Q: The target is anaerobic ribonucleoside-triphosphate reductase-activating protein: MKYGQIRKYDVANGPGIRTTFFISGCDRNCKNCFNRDYMDFNYGKTWNDESLKEVLSYLKLKEVEGLTILGGEPFESPEGLYDALVQIREETDKSIRIYSGFKFEVLNNFRLSRKILELIDVLVDGEFVEDLKDLKLKFRGSSNQRIIDVKKSLKYNNVILLDGYN

The starting binder is a nanobody: QWQLVESGGGLVQAGGSLRLSCTASGFDFSIYDMGWYRQTAGNEREWVAFILDDGTTLYADSVKGRFTISRDNAKNTVYLQMNSLKPEDTAVYYCAAFTRAFGGYGGGDEYWGQGTPVTVSS

Predicted structure:
Amino acid sequence: MKYGQIRKYDVANGPGIRTTFFISGCDRNCKNCFNRDYMDFNYGKTWNDESLKEVLSYLKLKEVEGLTILGGEPFESPEGLYDALVQIREETDKSIRIYSGFKFEVLNNFRLSRKILELIDVLVDGEFVEDLKDLKLKFRGSSNQRIIDVKKSLKYNNVILLDGYN
Amino acid sequence: QWQLVESGGGLVQAGGSLRLSCTASGFDFSIYDMGWYRQTAGNEREWVAFILDDGTTLYADSVKGRFTISRDNAKNTVYLQMNSLKPEDTAVYYCAAFTRAFGGYGGGDEYWGQGTPVTVSS
Repeated sequence: MKYGQIRKYDVANGPGIRTTFFISGCDRNCKNCFNRDYMDFNYGKTWNDESLKEVLSYLKLKEVEGLTILGGEPFESPEGLYDALVQIREETDKSIRIYSGFKFEVLNNFRLSRKILELIDVLVDGEFVEDLKDLKLKFRGSSNQRIIDVKKSLKYNNVILLDGYN
Repeated sequence: QWQLVESGGGLVQAGGSLRLSCTASGFDFSIYDMGWYRQTAGNEREWVAFILDDGTTLYADSVKGRFTISRDNAKNTVYLQMNSLKPEDTAVYYCAAFTRAFGGYGGGDEYWGQGTPVTVSS
């Protein structure tokens, strides 16, 4: 699993101040992709124990509310993502938010993707759609995307949107 | 080519005030979140304050109540008003600009200025 960046203090990709992990690799081939480097699964640095220690050290900071994962498509590196999230959850209860072009209903139907969902709090699902782009949207890029309460959605086996963000 | 240019740093007595400015060019300032960071010798840069594109402000605990961040989108400028300065505020201050990764795809932009030194004497 590779990543382009770990941002210690991110205000742009979730509420408050968050650590953000920009995972590399995407086969979705989205029209007008913002950063084509993240389509390459070999882009950036190798995730390893030093990367994990770095992220955990940031998540211990009082001002950091949680972890955001985005970049390419996180669910196209599901084994590495799952292993990383298991280790992170051993050390913190802080909020974990993932952006995915896949919908919750699709992810919930695959065993490994559902195991990843069980470790996170918020999923922002749906592809970025340029024609539905709206700069006024908070923490999503286009109006087709959903901000999902993952714990409730898994509990009730139905998409439940996160209050105050859709 | 994008550019961030800081100004307003200098030498000031403890208890004094300074106002830092950062003027942006080469990108749409109105959709960027802006921040101030500072760095002392031998240490990592640490955040001081953020101002989001919607005007929401965030402050580090060490500066709350003393520093005020503001922005003027018509002038493409972000400000840091620093009051009640302490010797511990001595650092190089950096302006930064960030965008969201639109829809969660790609890495958002991250732009940095060259820094402006601030020295607070006791």

Where do they meet?

A: The binder's framework and CDR2 cover a target loop running from Tyr9 to Ile17, while CDR3 reaches toward the target's Phe34, Gly71 and Phe128. Numbering is sequential along each chain, not an antibody scheme. Structures and binding effects alike are computed, not measured, and reflect how a structure predictor rates the interface.

Q: The first round is F50V. The binder's Phe50, in CDR2, rests on the target's Tyr9, Val11 and Ile17. What happens?

A: It scores far below the start, which remains the incumbent. No reliable pose emerges, but valine is probably too short to cover that hydrophobic patch.

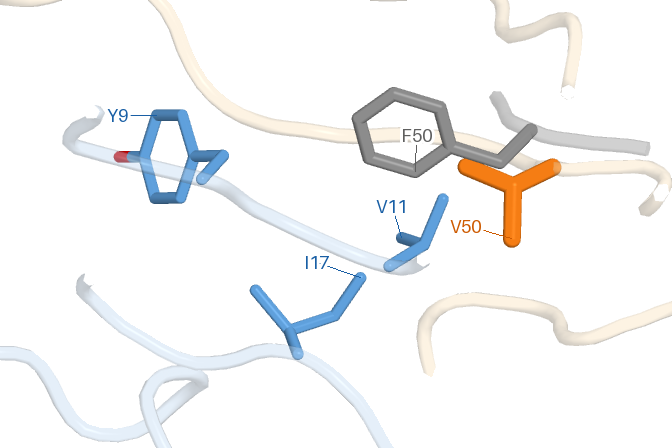
F50V beside Tyr9, Val11 and Ile17, with the old side chain gray, the new one orange and target residues blue. Dashes in these pictures mark polar contacts in a single prediction; the text counts only contacts that most of the models share.

Q: What about F50V+F98W+Y105L? In CDR3, Phe98 has no consistent partner, and Tyr105 lies against the target's Cys30 and Phe128.

A: Computed binding goes down sharply, and the binder's placement is uncertain. F50V could account for that alone, so the other swaps cannot be judged.

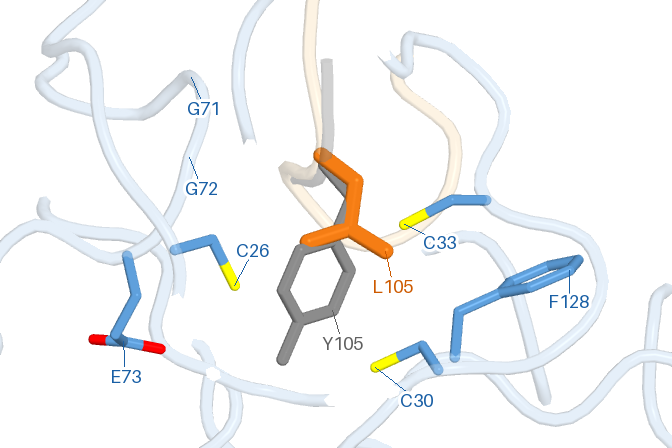
Y105L near the target's Cys30, Cys33 and Phe128.

Q: And A101H? Ala101 in CDR3 touches the target's Leu70 and hydrogen-bonds through its backbone to Asn13.

A: The modelled interface deteriorates. There is no dependable pose to inspect, though the ring may need more room than this spot offers.

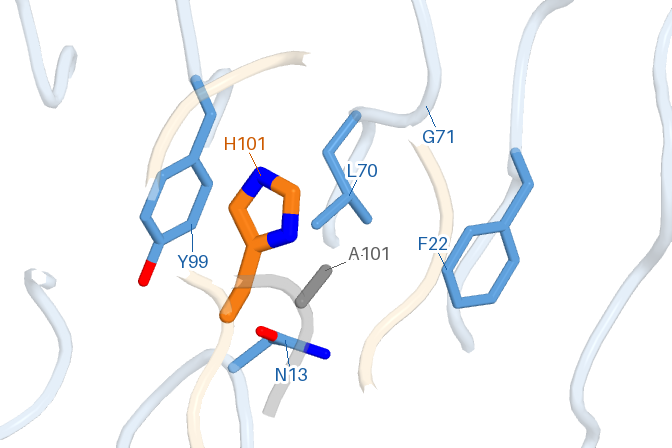
A101H with the target's Asn13, Phe22, Leu70 and Tyr99.

Q: Next is L52K+L58Y+T99G. In CDR2, Leu52 grazes the target's Val11 and Leu58 sits on Ile17. Thr99 in CDR3 just reaches the target's Ala12.

A: This scores above the start and becomes the incumbent. Lys52 hydrogen-bonds to the target backbone at Val11 and Gly14, and Tyr58 covers Gly16 as well as Ile17. Gly99 makes only light contact, while the binder's Phe98 now leans on Val11. Lysine's amine suits exposed carbonyl oxygens, which may explain the gain, but no swap is isolated.

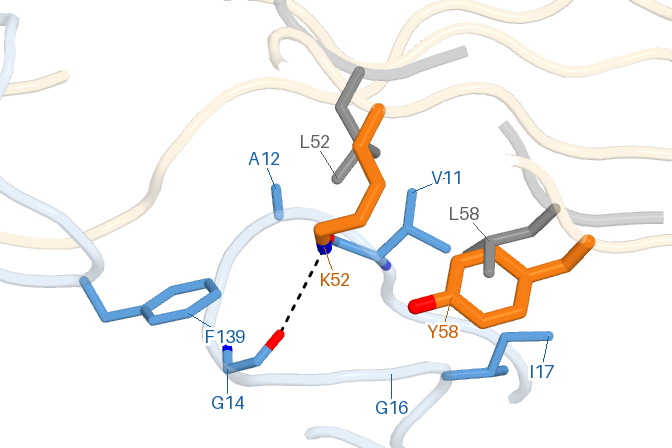
L52K+L58Y along the target's Val11, Gly14, Gly16 and Ile17.

Q: How does D33P fare? Asp33, in CDR1, contacts the target's Val11 and hydrogen-bonds to the backbone of Ala12.

A: Computed binding goes up, and the swap is kept. Pro33 gives up the hydrogen bond but fits against both residues, and the binder's Lys52 adds contacts, including a bond to the target's Gly16 backbone. A rigid, nonpolar ring plausibly suits these nonpolar neighbours better than a carboxylate.

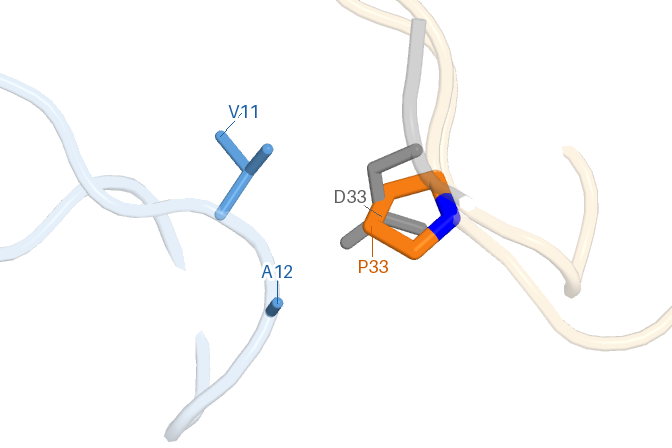
D33P beside the target's Val11 and Ala12.

Q: What does Y105R do? In the incumbent, Tyr105 lies on the target's Phe128.

A: It scores about level, so tyrosine stays. Arg105 forms a salt bridge with the target's Glu73 and bonds to the Gly72 backbone, but also approaches the target's Arg28. Charge repulsion and lost aromatic packing may cancel the gains.

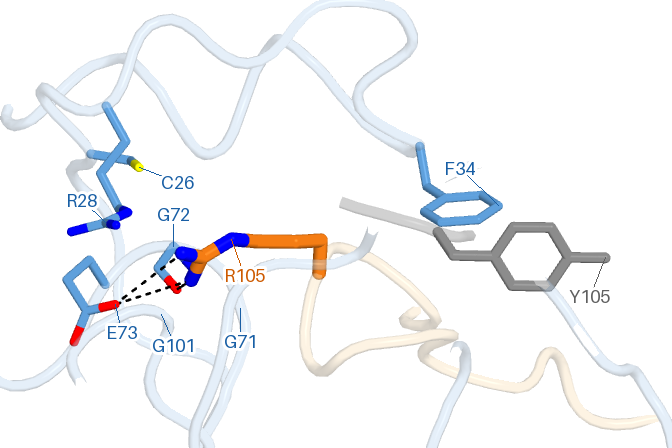
Y105R near the target's Arg28, Gly72 and Glu73, with the old binder overlaid on the new pose.

Q: Then D28T+F102W+G107P? Asp28 in CDR1 has no regular contact. In CDR3, Phe102 currently meets the target's Gly141, and Gly107 skims Gln5, Phe22, Asn35 and Tyr38.

A: The modelled interface improves, and all three swaps carry forward. Trp102 nestles against the target's Phe34, Phe128 and Lys133, Pro107 settles onto Gln5, Phe22 and Tyr38, and Thr28 brushes Leu135. The binder's Gly108 loses a backbone bond to the target's Arg7. A broader ring and a stiffer loop probably fit these aromatic surfaces better, though the credit cannot be divided.

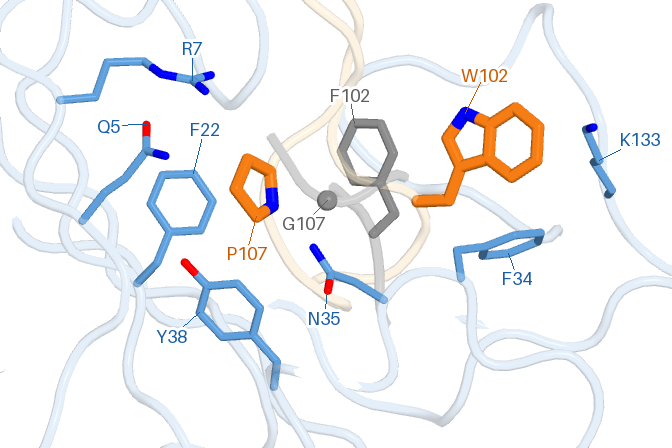
F102W+G107P among the target's Gln5, Phe22, Phe34, Tyr38 and Lys133.

Q: Consider K52E+G99I+W102E. Lys52 bonds to the target backbone at Val11, Gly14 and Gly16, Gly99 grazes Ala12, and Trp102 lies against Phe34, Phe128 and Lys133.

A: That scores far below the incumbent. Glu102 keeps those neighbours and adds a salt bridge to Lys133, and Ile99 still only grazes Ala12. Glu52 loses the backbone bonds, since a carboxylate cannot donate to carbonyls. That is one likely cost, and bulk at position 99 may be another.

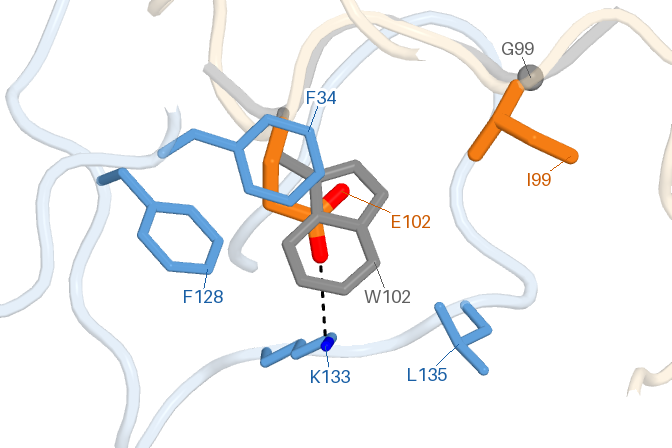
W102E+G99I with the target's Phe34, Phe128, Lys133 and Leu135.

Q: And K52L+R100A+P107G? Lys52 holds that same target loop, Arg100 in CDR3 bonds to the target backbone at Leu135 and Leu137, and Pro107 covers Gln5, Phe22 and Tyr38.

A: Computed binding goes down. Leu52 still touches the target's Val11, but neither it nor Ala100 keeps the hydrogen bonds, and Gly107 merely brushes Asn35. The binder's Pro33, Tyr58 and Trp102 also lose some packing, so the cost is probably shared.

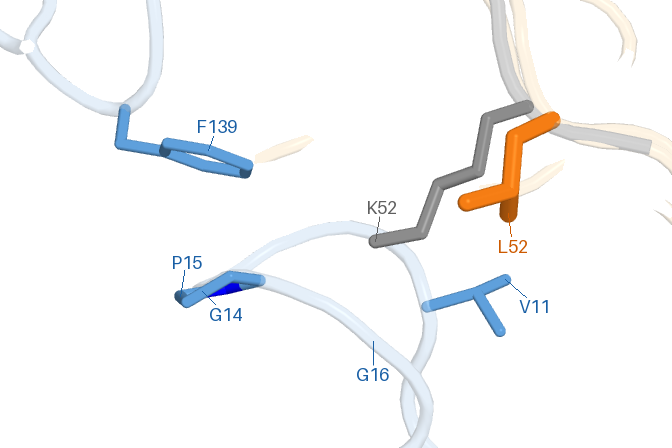
K52L beside the target's Val11, Gly14 and Gly16.

Q: What of F50V+G104T+Y105W? Phe50 covers the target's Tyr9, Val11 and Ile17. In CDR3, Gly104 pairs backbone to backbone with the target's Gly71, while Tyr105 touches Cys30 and Phe128 and bonds to the latter's backbone.

A: The modelled interface deteriorates badly. Val50 reaches only Val11, supporting the idea that it is too short. Thr104 loses the Gly71 bond and meets the target's Ser100, while Trp105 picks up a Gly71 bond and touches Cys30, Cys33 and Phe128. With F50V present, the effect of the CDR3 swaps is unclear.

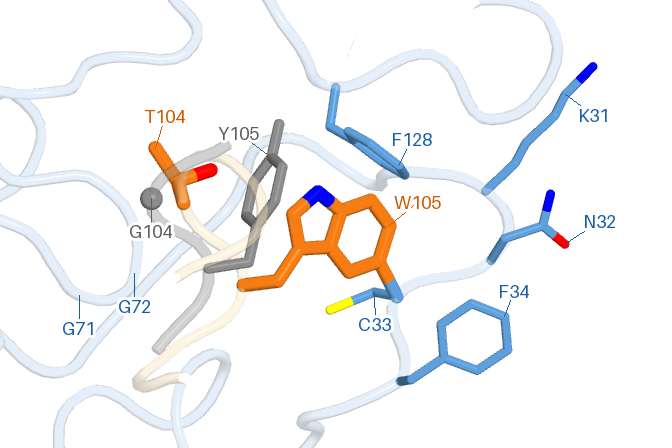
Y105W+G104T near the target's Cys33, Gly71 and Phe128.

Q: How about F50Y+D54G+A101P? Phe50 sits on the same patch, Asp54 in CDR2 hardly reaches the target's Lys138, and Ala101 engages Asn13 and Leu70.

A: It scores far below the incumbent. Tyr50 keeps phenylalanine's partners, and Gly54 has no lasting contact. Pro101 loses the bond to the target's Asn13 and loosens from Leu70. Proline's constrained backbone, with no amide hydrogen, is a reasonable suspect, but the other swaps may contribute.

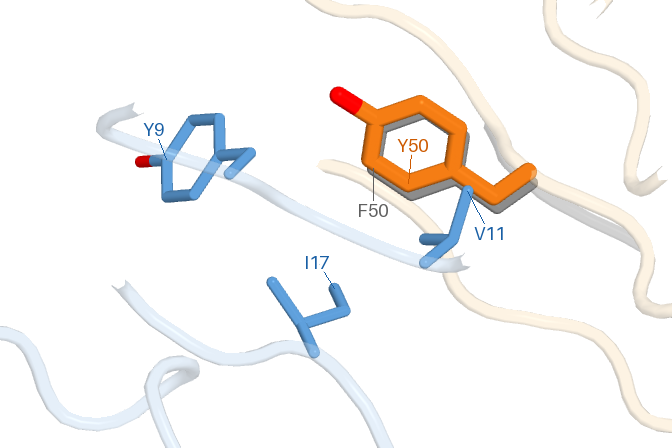
F50Y against the target's Tyr9, Val11 and Ile17.

Q: The next round is D54R+G104A+Y105N. Asp54 is near the target's Lys138, Gly104 bonds to Gly71, and Tyr105 rests on Cys30 and Phe128.

A: Computed binding goes down steeply. Asn105 finds no stable partner, and the binder's Ala104 and Gly106 both lack their bonds to Gly71. Arg54 bonds to the target's Lys136 backbone but puts positive charge beside Lys138. An unseated CDR3 tip and repulsion could both matter.

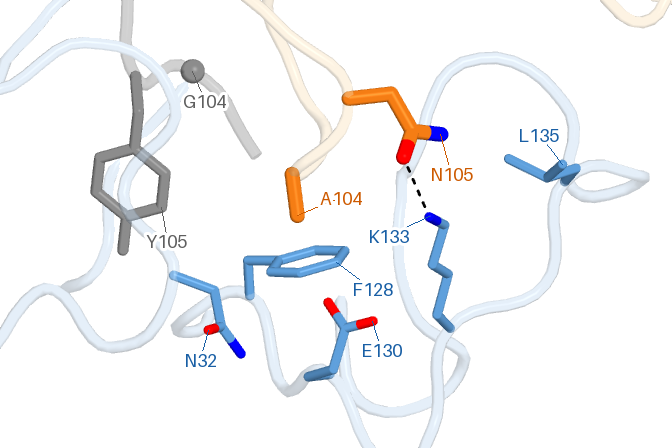
Y105N+G104A near the target's Asn32, Phe128 and Lys133, with the old binder overlaid on the new pose.

Q: And G99M+A101R+W102V? Gly99 skims the target's Ala12, Ala101 meets Asn13 and Leu70, and Trp102 contacts Phe34, Phe128 and Lys133.

A: The design scores below the incumbent. Arg101 keeps the Asn13 bond but loses Leu70, Val102 trades Phe34 for Leu135, and Met99 adds nothing. The binder's Tyr105 finds new partners, suggesting that the loop shifts to accommodate the altered side chains.

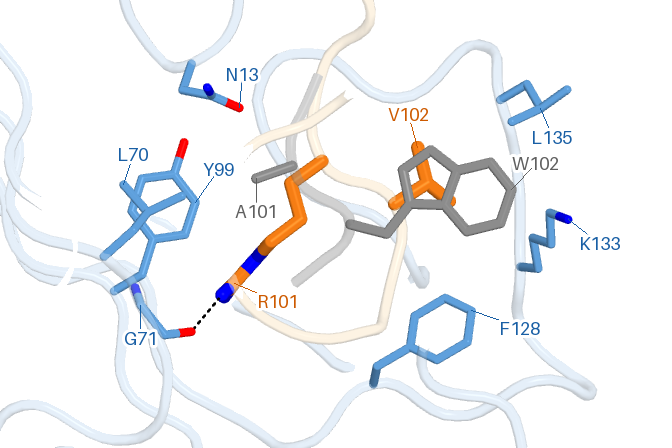
W102V+A101R with the target's Asn13, Leu70, Phe128 and Leu135.

Q: What about G99W alone, given Gly99's faint contact with the target's Ala12?

A: The modelled interface deteriorates. Yet Trp99 gains a backbone bond to the target's Asn13 and packing against Phe34, so the contacts do not explain the result.

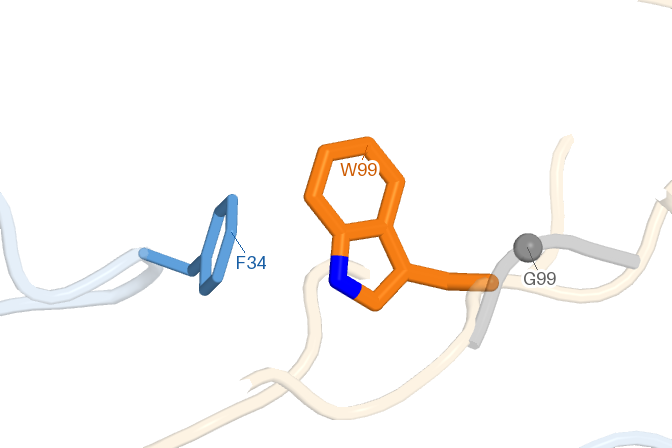
G99W beside the target's Phe34.

Q: And G99F, replacing that same glycine near the target's Ala12?

A: Computed binding goes down here too. Phe99 only brushes Ala12, and the binder's Pro33 loses its packing there, although CDR3 gains contacts elsewhere. Since both rings lose, glycine may allow a loop shape that bulky residues disturb.

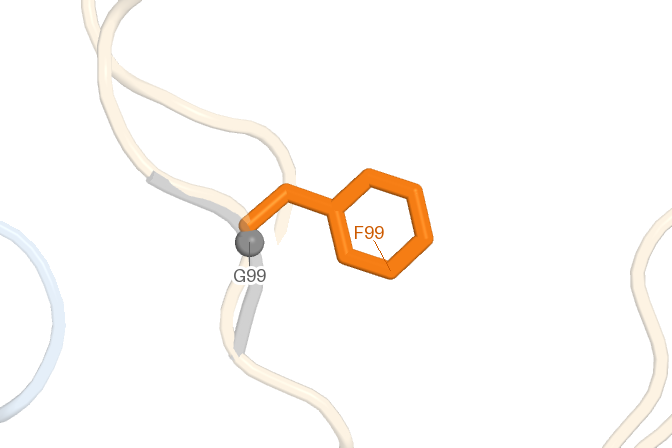
G99F, with no target residue close enough to be drawn.

Q: Which design comes out best overall?

A: The one carrying D28T+D33P+L52K+L58Y+T99G+F102W+G107P. It scores far above the start, with a confidently predicted interface.

Its sequence is: QWQLVESGGGLVQAGGSLRLSCTASGFTFSIYPMGWYRQTAGNEREWVAFIKDDGTTYYADSVKGRFTISRDNAKNTVYLQMNSLKPEDTAVYYCAAFGRAWGGYGPGDEYWGQGTPVTVSS

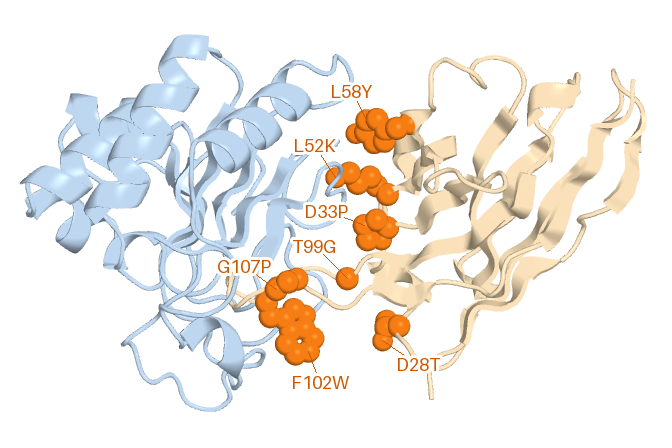
The whole final complex, with the target pale blue, the binder pale orange and side chains that differ from the start as orange spheres.

Q: So what does this target want from a binder?

A: Along the target loop from Tyr9 to Ile17, the predictions favor broad nonpolar cover from the binder's Trp47, Phe50, Tyr58, Phe98 and Pro33, with Lys52 donating hydrogen bonds to the backbone. Single swaps support Phe50 and Pro33 directly.

In CDR3, they favor small residues at 99, 101 and 104, with Gly104 and Gly106 bonding to the target's Gly71. Around these, the rings of Trp102, Tyr105 and Pro107 meet target aromatics, though arginine scores similarly at 105. Arg100 holds the target backbone, and Glu110 pairs with the target's Arg7.

The predictions disfavor valine at 50, histidine at 101 and large rings at 99. Less certainly, because the swaps come in groups, they argue against removing the donor at 52, shrinking Trp102, putting proline at 101 or adding a side chain at 104. A new salt bridge or extra packing does not by itself ensure better computed binding.